A tryptophan in a loop, next to a proline, marks the binding site on small ribosomal subunit protein bS6 from Herpetosiphonaceae. The strands beside it carry both hydrophobic and charged side chains. The binder is a nanobody, numbered sequentially along its chain rather than by an antibody scheme. However plausible, all structures and binding effects described here are computed, not measured.

Target sequence: MFHVGENIVRAYEMMTVLRPDLGGEEELNTTIETIQGYIKAQGGEVASTEQGAPWGRRKLAYPIDDYTEGFYFLTHFTLNADRVTEVERHLKLAPQILRYLLIRDETKR

Starting nanobody: EVQLVESGGGLVQAGGSLRLSCVASGITRGLYFAAWYRQPPGNERDWVATIFGDIPFYADSVKGRFTVSRDNAKNTLYLQMNSLEPEDTATYYCWDRRRQIWGQGTLVTVSS

Structure prediction before any mutation:
Amino acid sequence: MFHVGENIVRAYEMMTVLRPDLGGEEELNTTIETIQGYIKAQGGEVASTEQGAPWGRRKLAYPIDDYTEGFYFLTHFTLNADRVTEVERHLKLAPQILRYLLIRDETKR
Amino acid sequence: EVQLVESGGGLVQAGGSLRLSCVASGITRGLYFAAWYRQPPGNERDWVATIFGDIPFYADSVKGRFTVSRDNAKNTLYLQMNSLEPEDTATYYCWDRRRQIWGQGTLVTVSS
Repeated sequence: MFHVGENIVRAYEMMTVLRPDLGGEEELNTTIETIQGYIKAQGGEVASTEQGAPWGRRKLAYPIDDYTEGFYFLTHFTLNADRVTEVERHLKLAPQILRYLLIRDETKR
Repeated sequence: EVQLVESGGGLVQAGGSLRLSCVASGITRGLYFAAWYRQPPGNERDWVATIFGDIPFYADSVKGRFTVSRDNAKNTLYLQMNSLEPEDTATYYCWDRRRQIWGQGTLVTVSS
């Protein structure tokens, strides 16, 4: 029987959609690094960031704030489960982010 | 151990439809981050479609004709293929991104 109620580090995958009008590639990369910083500030570790297919600049399924496109990227990271809410608080306040979807990696026991 | 088994391939005439299934066994949480790839005869494996959560992504060559979906209760990933063309002839593979495993593939042949 495993322990109950302990804080543990968990793996997460997060799809993030950025505004398409962030200027050039340099500003895009700076924004991605800022988002990684939200995770690292909470003691998390970023394992990878993916921008290749299927990600990158793509049309949105539905417009968000009149944008019809966005820049998609995937971040794979680990973080104490208790700190996820704080990371999400920063993501919700970031003006560069149109949408994010966070999925926890789980293993059936 | 997790295994992926594709099915639903076969011979179909151009303009026809097929529905591919990828059933995952030994999994804990279904195929939340998974993809379809295809390998035409004598060619490299090409990306077809990805699903992340309930959000689908498609290669330009199949957009509007193919639909990827999943049924979490059945641990199954689907690829509905409509308006098939001979260029769609390939072995289709299911890819579970989270576990980095491939299925064995199912052959689709589209005749003119």

Each candidate is made from, and compared with, the best design so far, called the baseline.

## Candidate 1: R97E

R97, in the binder's CDR3, forms a salt bridge with target E50. The R97E substitution is predicted to reduce affinity. No reliable pose emerges, plausibly because the change sets two negative charges against each other.

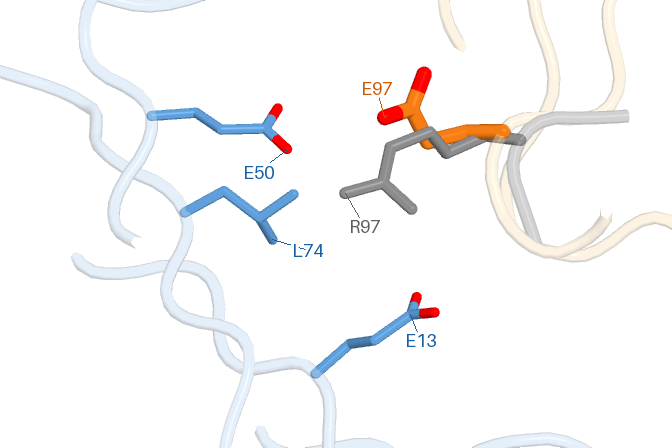
R97E near target E13, E50 and L74, with the old side chain in gray, the new one in orange and target residues in blue. Here and below, any dashes link polar atoms that lie close in one sampled model; the text counts only contacts that most of the models share.

## Candidate 2: F33V and T50A

Binder F33 in CDR1 rests against target E13, W55 and L74, while binder T50 in CDR2 touches target P54. This variant's predicted affinity sinks below the baseline. Its placement is uncertain, and although both side chains shrink, neither change can be blamed individually.

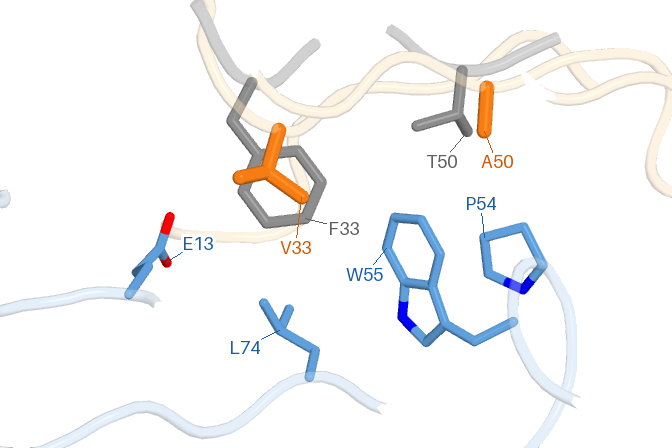
F33V and T50A with target E13, P54, W55 and L74.

## Candidate 3: F52M

Binder F52 in CDR2 lies among target E13, M15, W55, L74, L101 and I103. The modelled interaction suffers with F52M, and no dependable pose is found. Methionine is hydrophobic, but its flexible chain probably fills this patch less well than a flat ring.

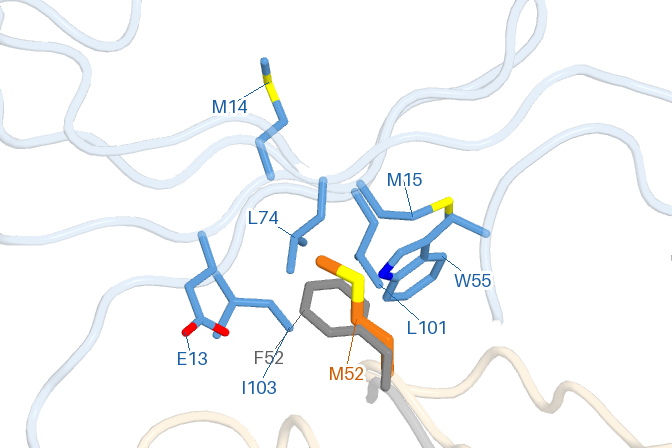
F52M among target E13, M14, M15, W55, L74, L101 and I103.

## Candidate 4: R97E and R99Y

Binder R97 pairs with target E50, whereas R99, also in CDR3, has no persistent target contact. The double substitution is expected to reduce affinity, and the binding geometry is unresolved. R97E is unfavorable by itself, and the tyrosine evidently does not rescue it.

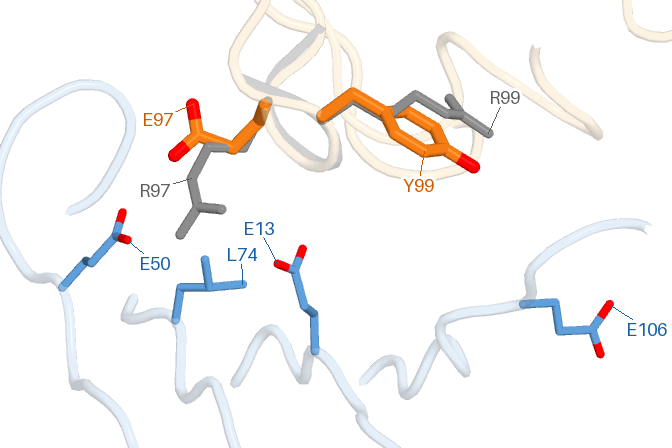
R97E and R99Y, laid onto the baseline pose, with target E13, E50, L74 and E106.

## Candidate 5: T50S and Y58M

In the binder's CDR2, T50 touches target P54, and Y58 makes a backbone hydrogen bond to target R58. The variant's computed affinity falls below the baseline, with no trustworthy pose. Methionine could keep a backbone bond, so the loss may lie in the threonine's methyl group or the tyrosine's ring.

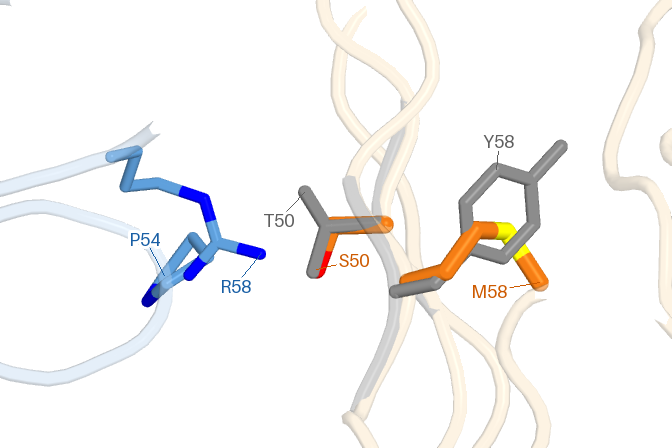
T50S and Y58M, laid onto the baseline pose, with target P54 and R58.

## Candidate 6: F33N

Binder F33 lies against target E13, W55 and L74. The predicted interaction benefits from F33N, which joins the baseline. Asparagine gives up the contacts with W55 and L74 but hydrogen-bonds to E13, and binder I55 shifts from target M15 to L101. An amide is probably a better neighbor for the carboxylate than a nonpolar ring.

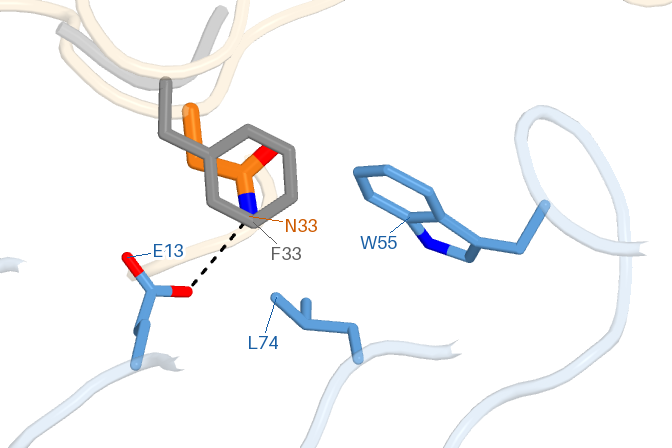
F33N with target E13, W55 and L74.

## Candidate 7: R97L

In the updated baseline, binder R97 lies along target E50 and H76, with a salt bridge to the first and a hydrogen bond to the second. The R97L substitution sharply reduces predicted affinity and leaves the pose undetermined. Leucine can make neither bond, which suggests that repulsion is not the whole explanation for R97E and that the arginine itself contributes.

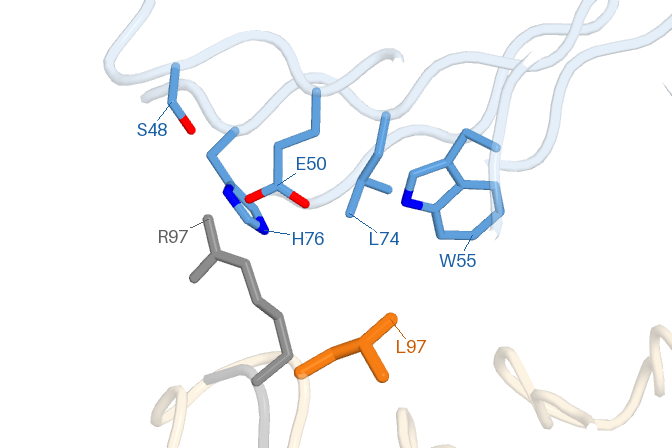
R97L near target S48, E50, W55, L74 and H76.

## Candidate 8: A34M

Binder A34, in CDR1, has no lasting contact with the target. The A34M variant's predicted affinity rises far above the baseline, and the change is carried forward. Methionine makes no steady target contact either, so contacts do not explain the gain. This position usually faces a nanobody's core, where a larger side chain might steady CDR1.

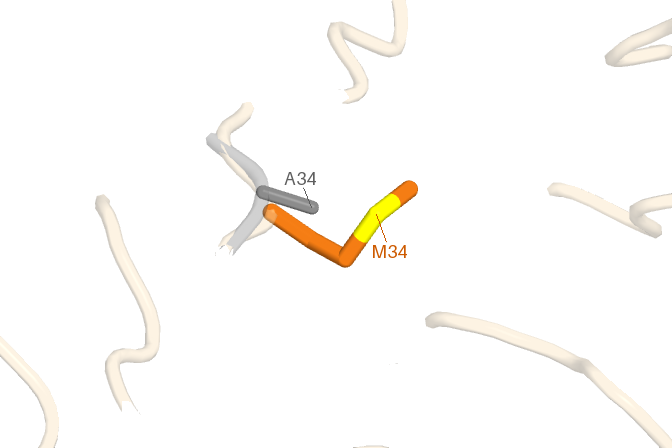
A34M, with no target residue close enough to be drawn.

## Candidate 9: N33K

Binder N33 touches target E13 and hydrogen-bonds to it. The modelled interaction suffers severely with N33K, and no clear pose remains. Although lysine complements the glutamate's charge, it may be too long for this spot or crowd binder R98, which now also pairs with E13.

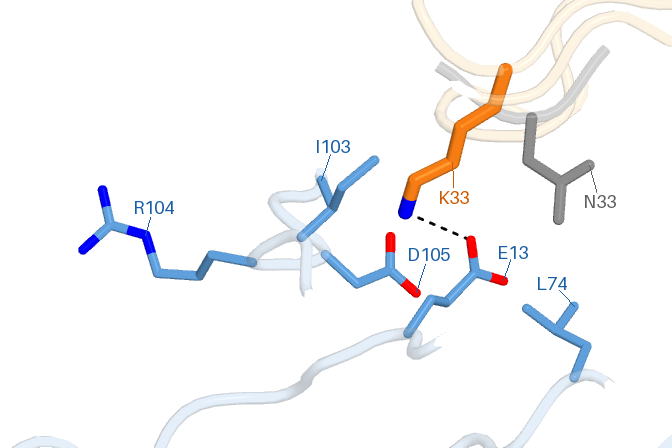
N33K near target E13, L74, I103, R104 and D105.

## Candidate 10: F57D

Binder F57, in CDR2, contacts target M15, P54, W55, R58 and Y72. The F57D substitution is predicted to reduce affinity greatly, and the nanobody cannot be placed reliably. Any attraction to target R58 probably fails to repay losing the ring and putting a charge among largely nonpolar neighbors.

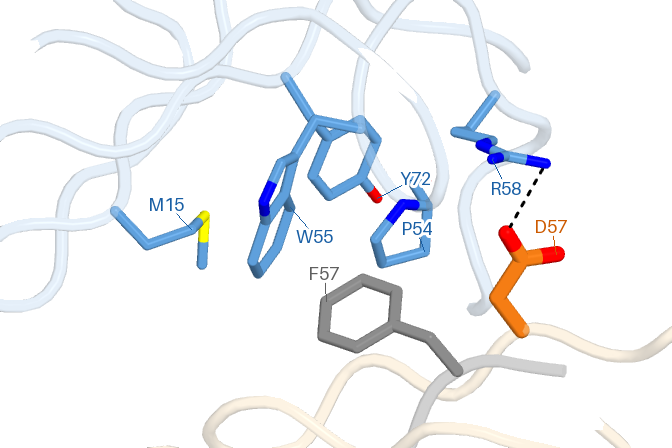
F57D with target M15, P54, W55, R58 and Y72.

## Candidate 11: R98G

Binder R98, in CDR3, forms salt bridges with target E13 and D105, hydrogen-bonds to the backbone of target R104 and touches target T107. The R98G variant's expected affinity drops below the baseline. Glycine only grazes T107, while binder Y32 gains a hydrogen bond to E13 and packing against E13 and target I103. These contacts may partly offset the lost salt bridges.

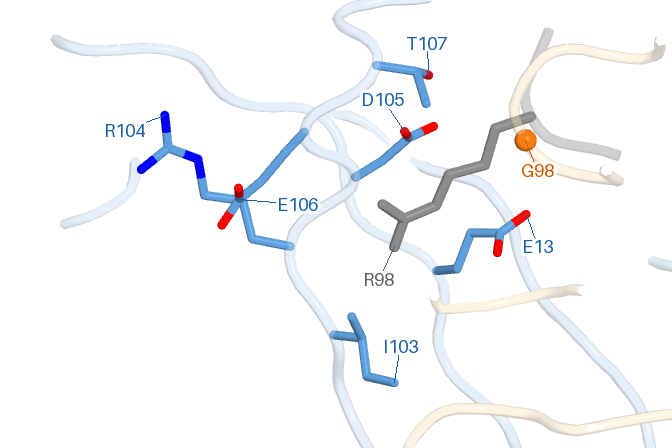
R98G with target E13, I103, R104, D105, E106 and T107.

## Candidate 12: F57V

The ring of binder F57 spans target M15, P54, W55, R58 and Y72. The computed interaction suffers heavily with F57V. Valine reaches only R58, and three other contacts disappear: binder W47 with target A53, the backbone bond from binder Y58 to target R58, and the hydrogen bond from binder R97 to target H76. Binder Y32 and F52 newly touch target I103 and M14, respectively. Together with F57D, this suggests that the position needs a large ring and that hydrophobicity alone is insufficient.

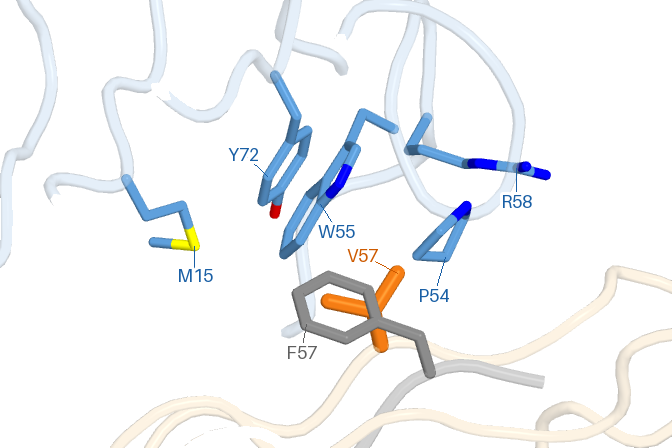
F57V with target M15, P54, W55, R58 and Y72.

## Candidate 13: R98W and R99Q

Binder R98 bridges target E13 and D105 and bonds to the backbone of target R104, while binder R99 now rests on target T107. The paired substitution is predicted to lower affinity by a wide margin. Tryptophan sits against target Y12, E13 and D105 and hydrogen-bonds to E13, but glutamine finds no steady partner. Losing two positive charges near an acidic surface is a likely cause, though the share of each change is unknown.

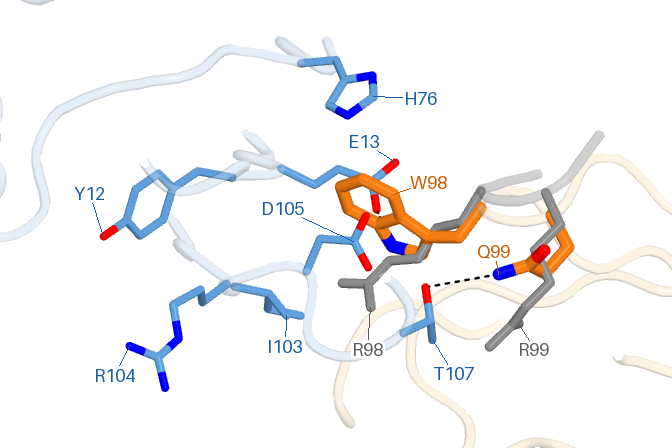
R98W and R99Q near target Y12, E13, H76, I103, R104, D105 and T107.

## Candidate 14: R99S

The only steady partner of binder R99 is target T107. The R99S variant's predicted affinity slips below the baseline. Serine makes no lasting contact, and binder R98 also loses T107, so the long arginine may help hold CDR3 against this target loop.

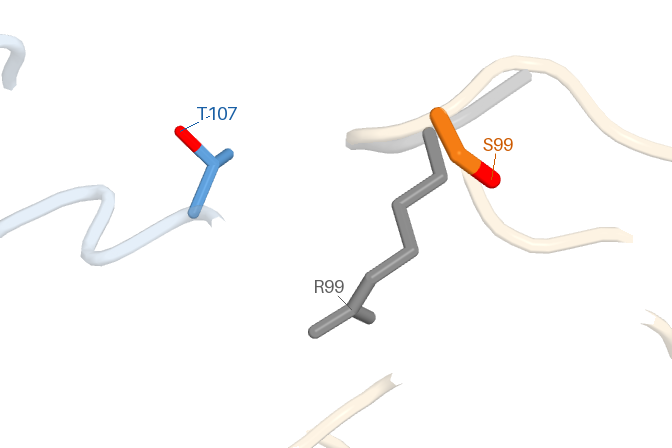
R99S beside target T107.

## Candidate 15: F52L

Binder F52 still sits among target E13, M15, W55, L74, L101 and I103. The predicted interaction suffers badly with F52L, and no convincing pose results. Since neither leucine nor methionine replaces it, the breadth and flatness of the aromatic ring probably matter.

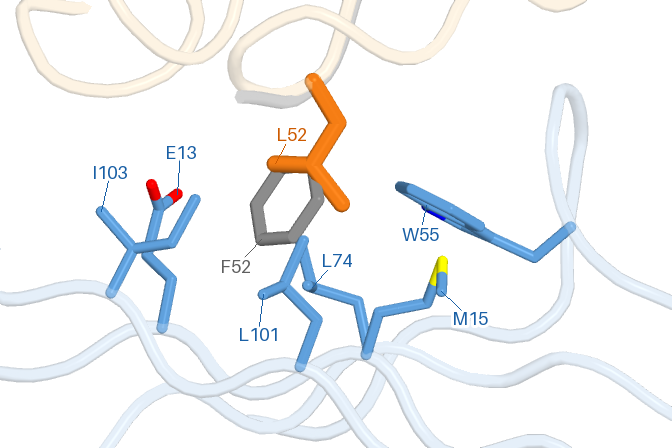
F52L, laid onto the baseline pose, among target E13, M15, W55, L74, L101 and I103.

## Candidate 16: Y32V and Y58D

Binder Y32 in CDR1 has no steady target contact, and binder Y58 makes its backbone hydrogen bond to target R58. The double substitution is predicted to enhance affinity, and both changes are kept. Valine packs against target I103, while aspartate retains the backbone bond and adds a salt bridge to R58. Binder R98 gains a hydrogen bond to the backbone of I103, and binder R97 loses its packing against target H76. Each new side chain suits its partner chemically, but neither is tested alone.

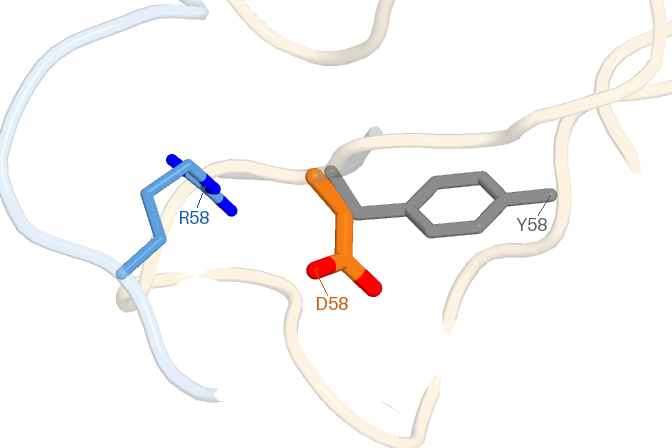
Y58D beside target R58.

## The resulting design

Candidate 16 is the best overall, carrying Y32V, F33N, A34M and Y58D. Its predicted binding is far better than that of the starting nanobody, and its interface is modelled with confidence.

Final nanobody: EVQLVESGGGLVQAGGSLRLSCVASGITRGLVNMAWYRQPPGNERDWVATIFGDIPFDADSVKGRFTVSRDNAKNTLYLQMNSLEPEDTATYYCWDRRRQIWGQGTLVTVSS

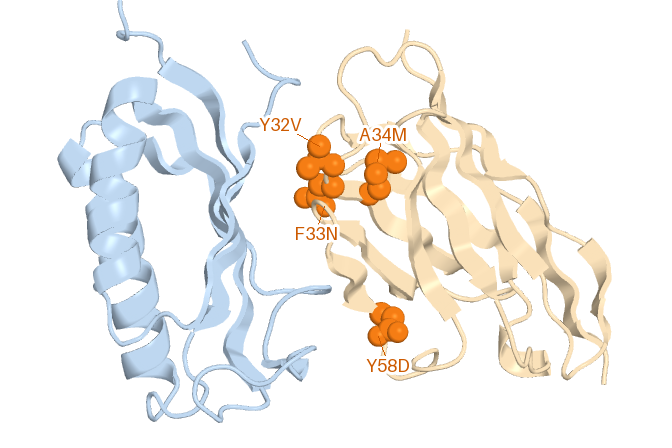
The final complex, with the target in pale blue, the binder in pale orange and side chains that differ from the start as orange spheres.

## What the target asks of a binder

The predictions favor two aromatic anchors in CDR2: binder F52 on the patch formed by target M15, W55, L74, L101 and I103, and binder F57 against target M15, P54, W55, R58 and Y72. They also favor arginines in CDR3, with binder R97 facing target E50 and H76, R98 facing target E13 and D105, and R99 resting on target T107.

Around these, the models prefer a compact, neutral hydrogen-bond donor at binder position 33 for target E13, and methionine at binder position 34, which probably acts indirectly. Binder V32 against target I103 and binder D58 against target R58 are supported only as a pair.

The predictions argue against replacing either ring with an aliphatic side chain, placing an acid at binder position 57 or 97, stripping the CDR3 arginines, or putting lysine at binder position 33. A nearby opposite charge on the target is not enough to justify a change, since the side chain apparently must also fit its surroundings.